# Mutating a minibinder against a HicA family toxin

The target, a type II toxin-antitoxin HicA family toxin from the Patescibacteria group: MADEFLPKNKQFWESRGNIRFSQFYKAVEKLGLRATQPNSGSSHYAIRKPDILTNGLESFIVNIYEGMSKQANGDVIKCLLRYGIKESELIKALRK

The starting binder, an 87-residue helical miniprotein: SKREKIVKDFRDELAKSERDVREGRDLESTKISVEENIKDLKALIKLAKKKGLKEFLRSLKELLRLFKKQLKKAKRAVRREKRRQSQ

The binder's second helix lies across target strands carrying A46, R48 and N63, and loop residues P38, H44 and F60. Its first helix and the following loop reach target Q71, D75 and R82.

Every structure and binding outcome here is a computer prediction, not a measurement. Each mutant is built on, and compared with, the best design so far, called the reference.

## K16→V/D26→N

Problem: Binder K16 touches target M1 and forms a salt bridge with target D75. Binder D26 hydrogen-bonds to target Y65 but sits near D75's like charge. Should K16→V/D26→N be avoided?

Solution: Yes, predicted binding drops sharply, and no reliable pose emerges. Valine cannot keep the salt bridge, which may outweigh any relief from neutralizing D26.

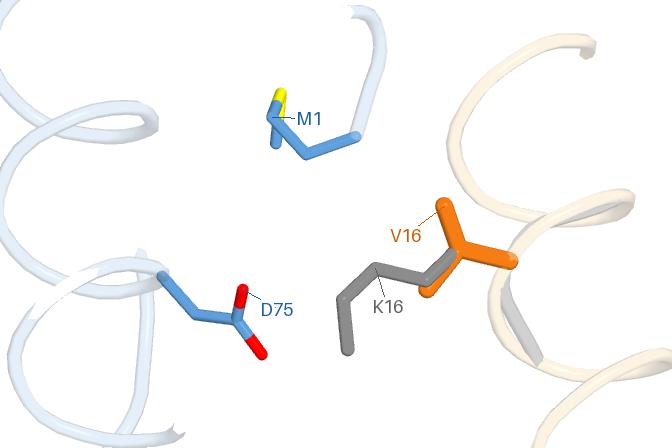
K16→V near target M1 and D75, overlaid on the reference pose, with the old side chain gray, the new one orange and target residues blue. Dashes in these pictures mark polar contacts in a single prediction; the discussion ignores those that don't recur across predictions.

## R25→K/E36→Q

Problem: Binder R25 rests against target Q71. Binder E36 lies on target A46 and F60 and pairs with R48. Is R25→K/E36→Q bad news for binding?

Solution: Yes, very bad news in the prediction, which leaves the binder's placement uncertain. Glutamine keeps glutamate's shape without its charge, so a lost R48 salt bridge is a plausible cause, though R25→K may contribute.

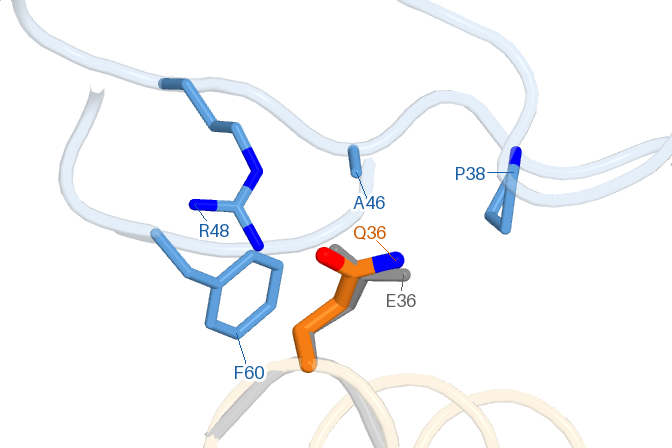
E36→Q overlaid on the reference pose, with target P38, A46, R48 and F60.

## D40→Y/L44→N

Problem: Binder D40 forms a salt bridge with target R48 and a hydrogen bond to the target backbone at F60. Binder L44 has no steady contact. Where does D40→Y/L44→N stand?

Solution: Far behind the reference in predicted binding, with no trustworthy pose. A bulky, neutral tyrosine probably cannot replace aspartate's polar bonds, and asparagine may also weaken the helix.

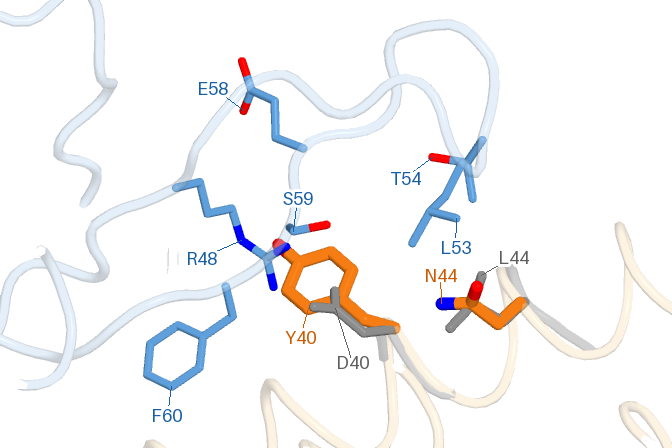
D40→Y/L44→N overlaid on the reference pose, with target R48, L53, T54 and F60.

## N37→V/D40→Q

Problem: Binder N37 only grazes target F60, while binder D40 holds target R48 and the F60 backbone. Would skipping N37→V/D40→Q mean missing a better binder?

Solution: No, computed binding declines steeply and the docking is uncertain. Glutamine can hydrogen-bond but is uncharged, which may again cost the attraction to R48.

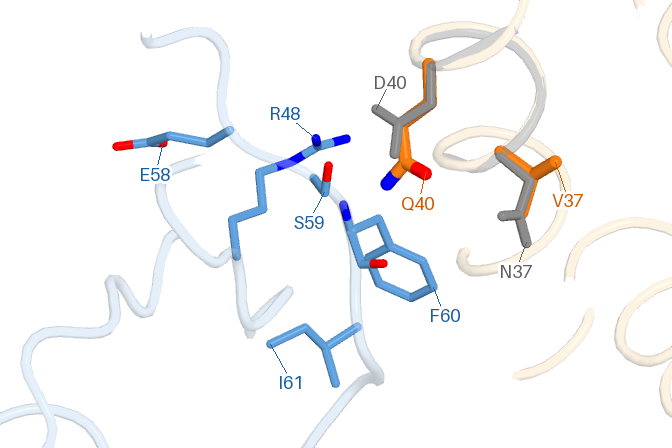
N37→V/D40→Q overlaid on the reference pose, with target R48, F60 and I61.

## E36→D/L44→V

Problem: Binder E36 reaches past target A46 and F60 to R48, and binder L44 has no regular partner. Would E36→D/L44→V tighten or loosen the grip?

Solution: It is predicted to loosen it greatly, leaving no dependable pose. Aspartate keeps the charge but is shorter, so reach may matter too. Both new residues are also poorer helix formers.

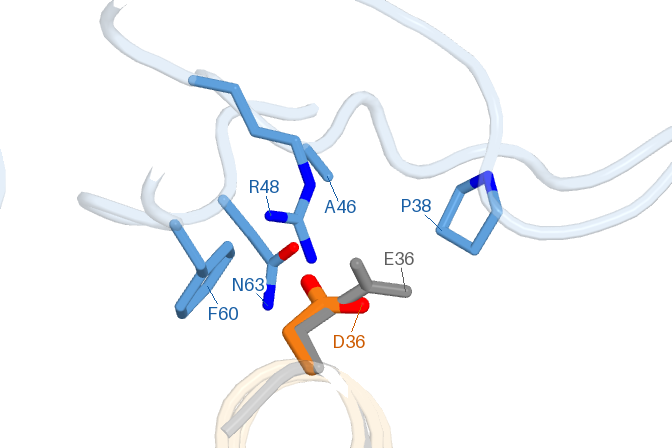
E36→D overlaid on the reference pose, with target A46, R48 and F60.

## I32→F/L53→E

Problem: Binder I32 sits against target P38, H44 and N63. Binder L53, in a loop, makes no lasting target contact. Is I32→F/L53→E predicted to improve on the reference?

Solution: Yes, it is a predicted improvement, and both mutations carry forward. F32 keeps isoleucine's partners and adds target Y45 and A46, although binder E28 slips off target H44. The larger ring likely fills this patch better. E53 stays clear of the target, but its share cannot be separated.

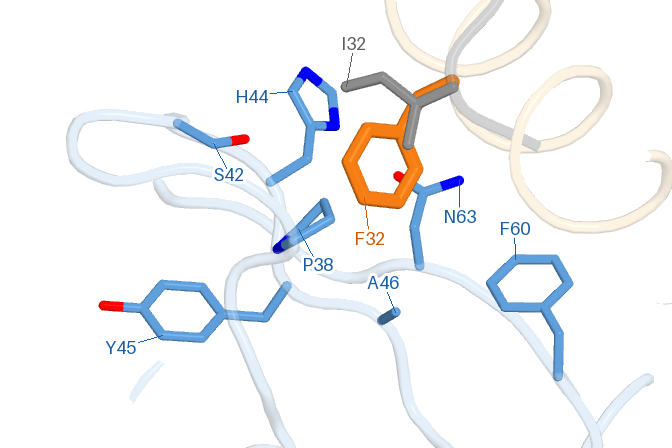
I32→F among target P38, H44, Y45, A46 and N63.

## F32→Q/D40→E

Problem: Binder F32 now covers target P38, H44, Y45, A46 and N63, and binder D40 still bonds to target R48 and F60. Should F32→Q/D40→E be avoided?

Solution: Yes, modelled binding collapses, with no convincing pose. Glutamine lacks the ring's flat, nonpolar face, and the longer glutamate may misplace its charge. Either could be responsible.

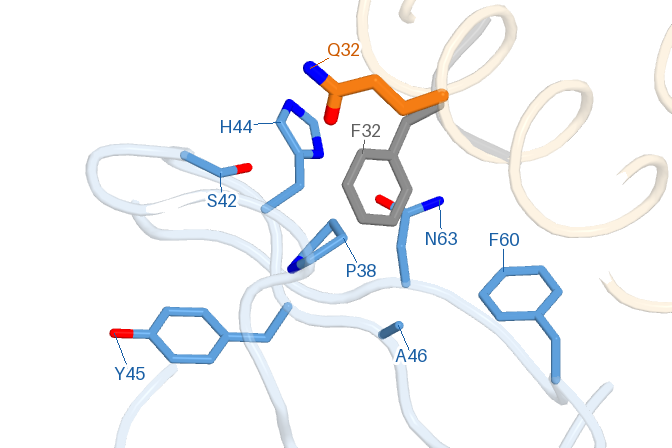
F32→Q overlaid on the reference pose, with target P38, H44, Y45, A46 and N63.

## F32→S/D40→T

Problem: Binder F32 fills the patch beside target H44, and binder D40 pairs with target R48. Is F32→S/D40→T bad news?

Solution: Yes, predicted binding is much weaker and the pose unresolved. Serine probably leaves the patch empty, while threonine offers R48 no charge.

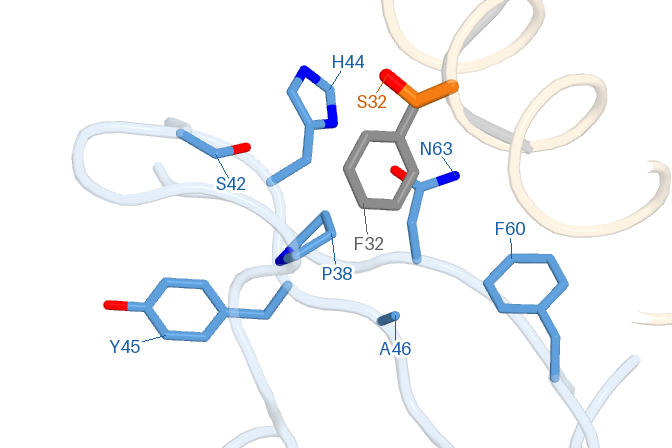
F32→S overlaid on the reference pose, with target P38, H44, Y45, A46 and N63.

## E23→L/D40→M

Problem: Binder E23, on the first helix, has no steady target contact, whereas binder D40 engages target R48 and F60. Where does E23→L/D40→M stand?

Solution: Far behind the reference in the calculation, without a credible pose. D40→M is the likelier cause, since methionine is poorly equipped for either of aspartate's bonds.

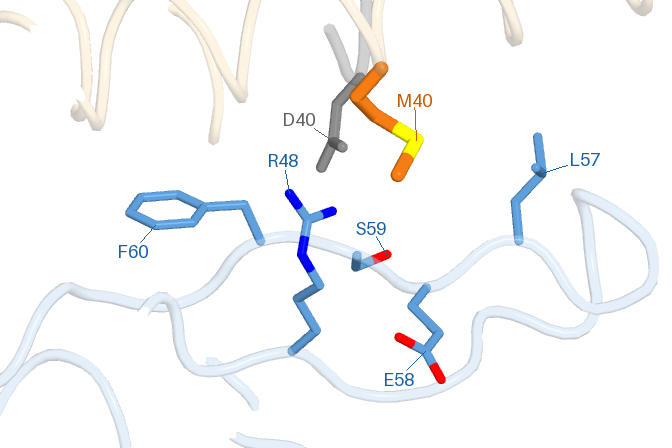
D40→M near target R48, S59 and F60.

## E13→Y/S29→H

Problem: Binder E13 forms a salt bridge with target R82. Binder S29 hydrogen-bonds to target N63 and touches Y65. Would skipping E13→Y/S29→H mean missing a better binder?

Solution: No, predicted binding falls a long way. Y13 finds no steady partner. H29 touches N63 and Y65 but loses the hydrogen bonds, and binder F32 loses target P38, Y45 and A46. Histidine's bulk may prop the helix away from the target.

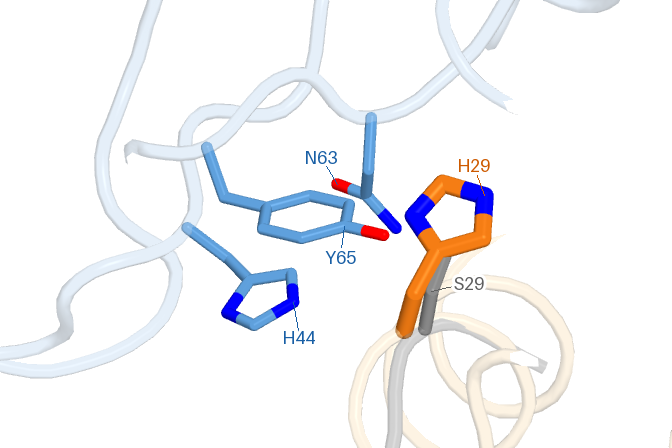
S29→H beside target H44, N63 and Y65.

## R19→W/E36→K

Problem: Binder R19 leans on target M1, and binder E36 pairs with target R48. Would R19→W/E36→K tighten or loosen the grip?

Solution: The expected grip is far looser, and no clear pose remains. Lysine would face R48 with another positive charge, probably turning attraction into repulsion. Tryptophan's effect is unknown.

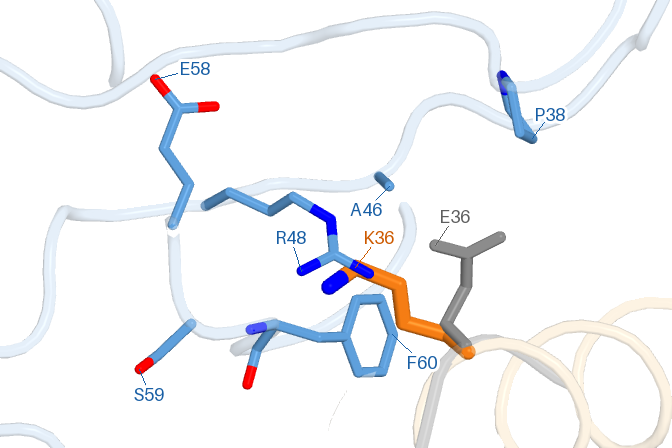
E36→K overlaid on the reference pose, with target A46, R48 and F60.

## F32→L/E36→F

Problem: Binder F32 and E36, a helical turn apart, both touch target A46, and E36 also meets target F60 and R48. Is F32→L/E36→F a predicted improvement?

Solution: No, it is a large predicted step backward, with an uncertain pose. Nonpolar bulk at 36 apparently cannot replace the salt bridge, and leucine may cover less than F32.

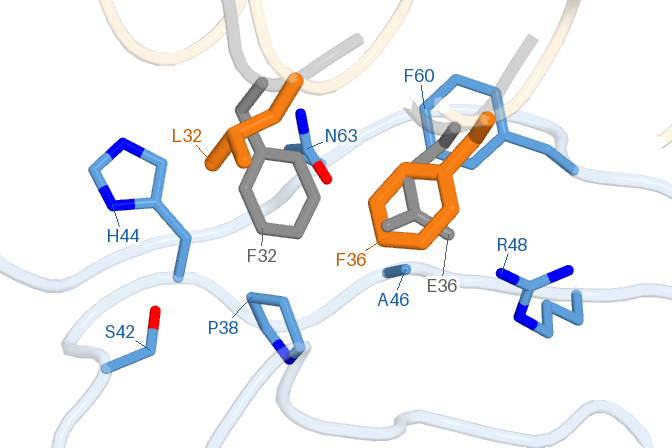
F32→L/E36→F near target P38, H44, A46, R48 and F60.

## K5→V/E36→K

Problem: Binder K5 just brushes target R82, while binder E36 bridges to target R48. Should K5→V/E36→K be avoided?

Solution: Yes, computed binding plunges and the binder has no reliable placement. E36→K has now fared badly with different companions, which points toward the charge reversal.

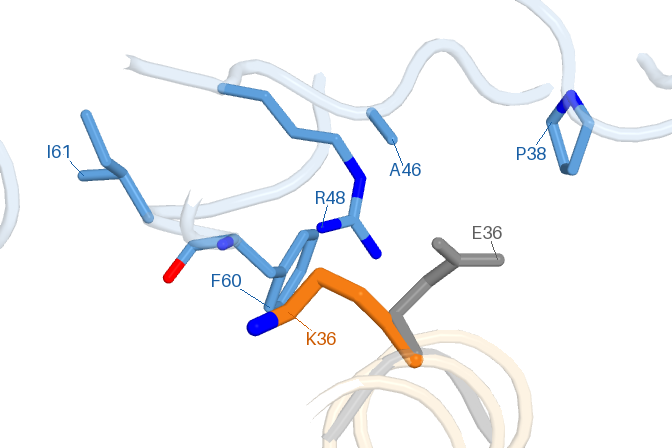
E36→K overlaid on the reference pose, with target P38, A46, R48 and F60.

## E23→Q/L44→K

Problem: Binder E23 is off the interface. In the current reference, binder L44 touches target T54 and L57. Is E23→Q/L44→K bad news?

Solution: Neither good nor bad; predicted binding holds and the reference stays. Q23 remains unengaged. K44 keeps T54, loses L57 and hydrogen-bonds to target S59. Binder N37 and D40 gain packing on target F60 and S59 respectively, while binder K2 leaves target L53. These exchanges may cancel out.

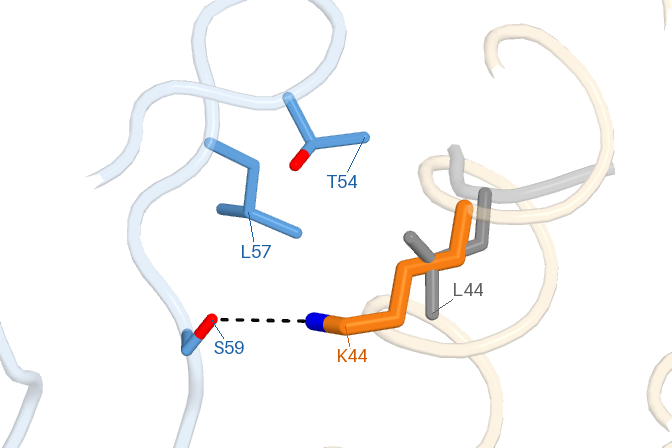
L44→K with target T54, L57 and S59.

## K8→E/L47→F

Problem: Binder K8 makes only glancing contact with target E4, and binder L47 rests on target T54. Where does K8→E/L47→F stand?

Solution: Level with the reference in predicted binding, so it is not adopted. E8 has no steady contact, and F47 adds target L53. Extra packing on this outlying loop seems to count for little.

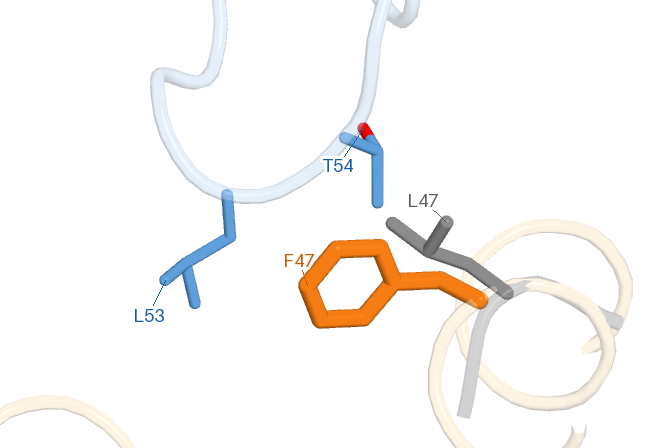
L47→F beside target L53 and T54.

## E13→F/N37→Y

Problem: Binder E13 pairs with target R82, and binder N37 only skims target F60. Would skipping E13→F/N37→Y mean missing a better binder?

Solution: Yes, it is predicted to bind better and becomes the reference. Y37 settles against F60, while F13 has no steady contact. Binder D12 now touches R82, binder K8 nears that like charge, and binder D26 loses its hydrogen bond to target Y65.

Aromatic packing on F60 is a plausible source of the gain, though neither mutation is tested alone. The E13 salt bridge looks dispensable, which casts more suspicion on S29→H in the earlier mutant.

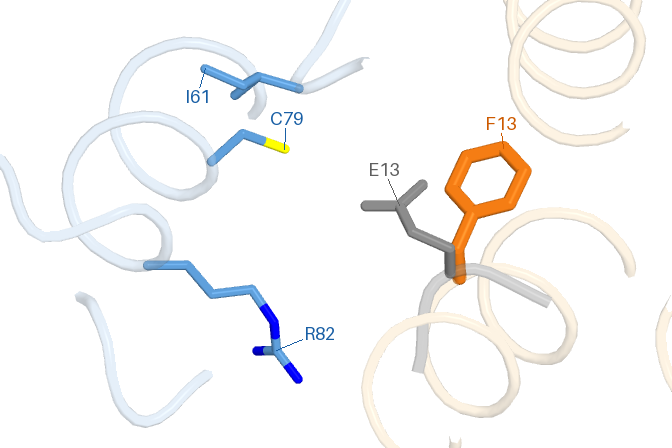
E13→F with target I61, C79 and R82.

## E18→Q/Q85→A

Problem: Neither binder E18, on the first helix, nor binder Q85, on the third, has a lasting target contact. Would E18→Q/Q85→A tighten or loosen the grip?

Solution: Neither, according to the prediction, and the reference stands. Both replacements stay off the interface, which probably explains the tie.

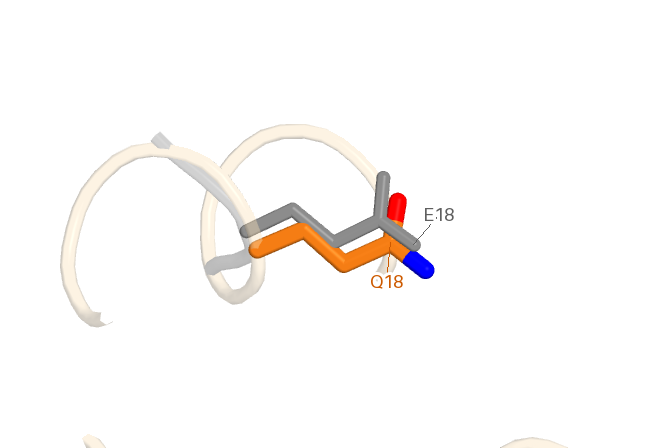
E18→Q, with no target residue close enough to draw.

## D26→E/E28→A

Problem: Binder D26 sits near the like charge of target D75, and binder E28 hardly reaches target H44. Is D26→E/E28→A a predicted improvement?

Solution: No, predicted binding steps backward. E26 hydrogen-bonds to target Y65 and S69, A28 still only grazes H44, and binder E36 loses a contact with target P38. These changes do not clearly explain the decline, but they show that added hydrogen bonds guarantee nothing.

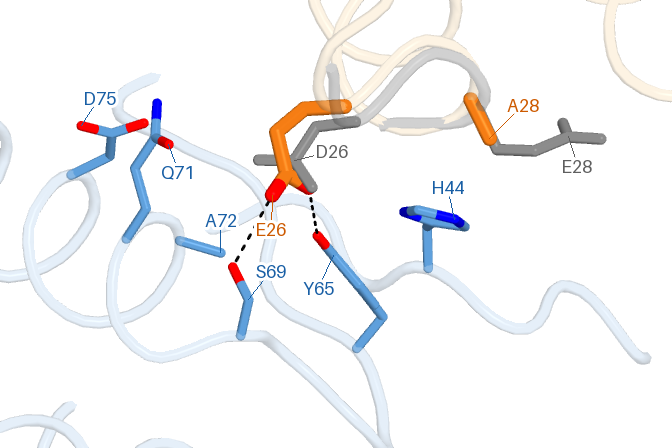
D26→E/E28→A near target H44, Y65, S69 and D75.

## F32→L/E36→K

Problem: Binder F32 spans the patch around target H44, and binder E36 touches target P38, A46 and F60 while pairing with R48. Should F32→L/E36→K be avoided?

Solution: Yes, predicted binding drops heavily, with no firm pose. The likely repulsion from R48 returns, perhaps compounded by losing the ring at 32.

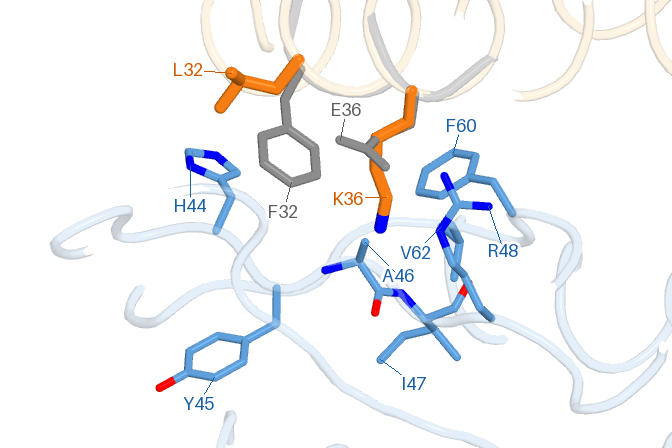
F32→L/E36→K overlaid on the reference pose, with target H44, A46, R48 and F60.

## The best design

The best design carries E13→F/I32→F/N37→Y/L53→E. It is predicted to bind far better than the starting binder, with a confidently modelled interface.

Its sequence: SKREKIVKDFRDFLAKSERDVREGRDLESTKFSVEEYIKDLKALIKLAKKKGEKEFLRSLKELLRLFKKQLKKAKRAVRREKRRQSQ

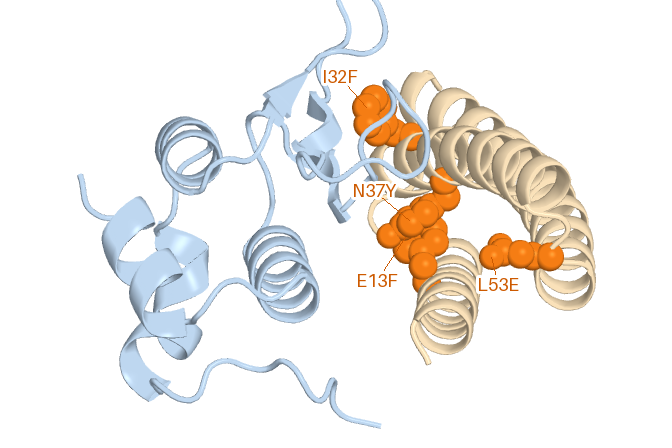
The final complex, with the target pale blue, the binder pale orange and side chains that differ from the start as orange spheres.

## What this target wants

The predictions favor a second helix with acids facing target R48: glutamate at binder position 36 and aspartate at 40, which also bonds to the target's F60 backbone. They favor aromatic rings alongside, F32 over target P38, H44, Y45 and A46, and Y37 on target F60. Small, polar S29 joins S33 in hydrogen-bonding to target N63.

On the first helix, the modelled interface pairs binder K16 with target D75, and binder D9 and D12 with target R82. Binder positions 18, 23, 47 and 85 appear more forgiving.

The predictions argue against neutralizing, reversing or resizing the acids at 36 and 40, replacing the ring at 32 with smaller side chains, adding bulk at 29, or removing the charge at 16. Because mutations always come in pairs here, each preference remains an inference.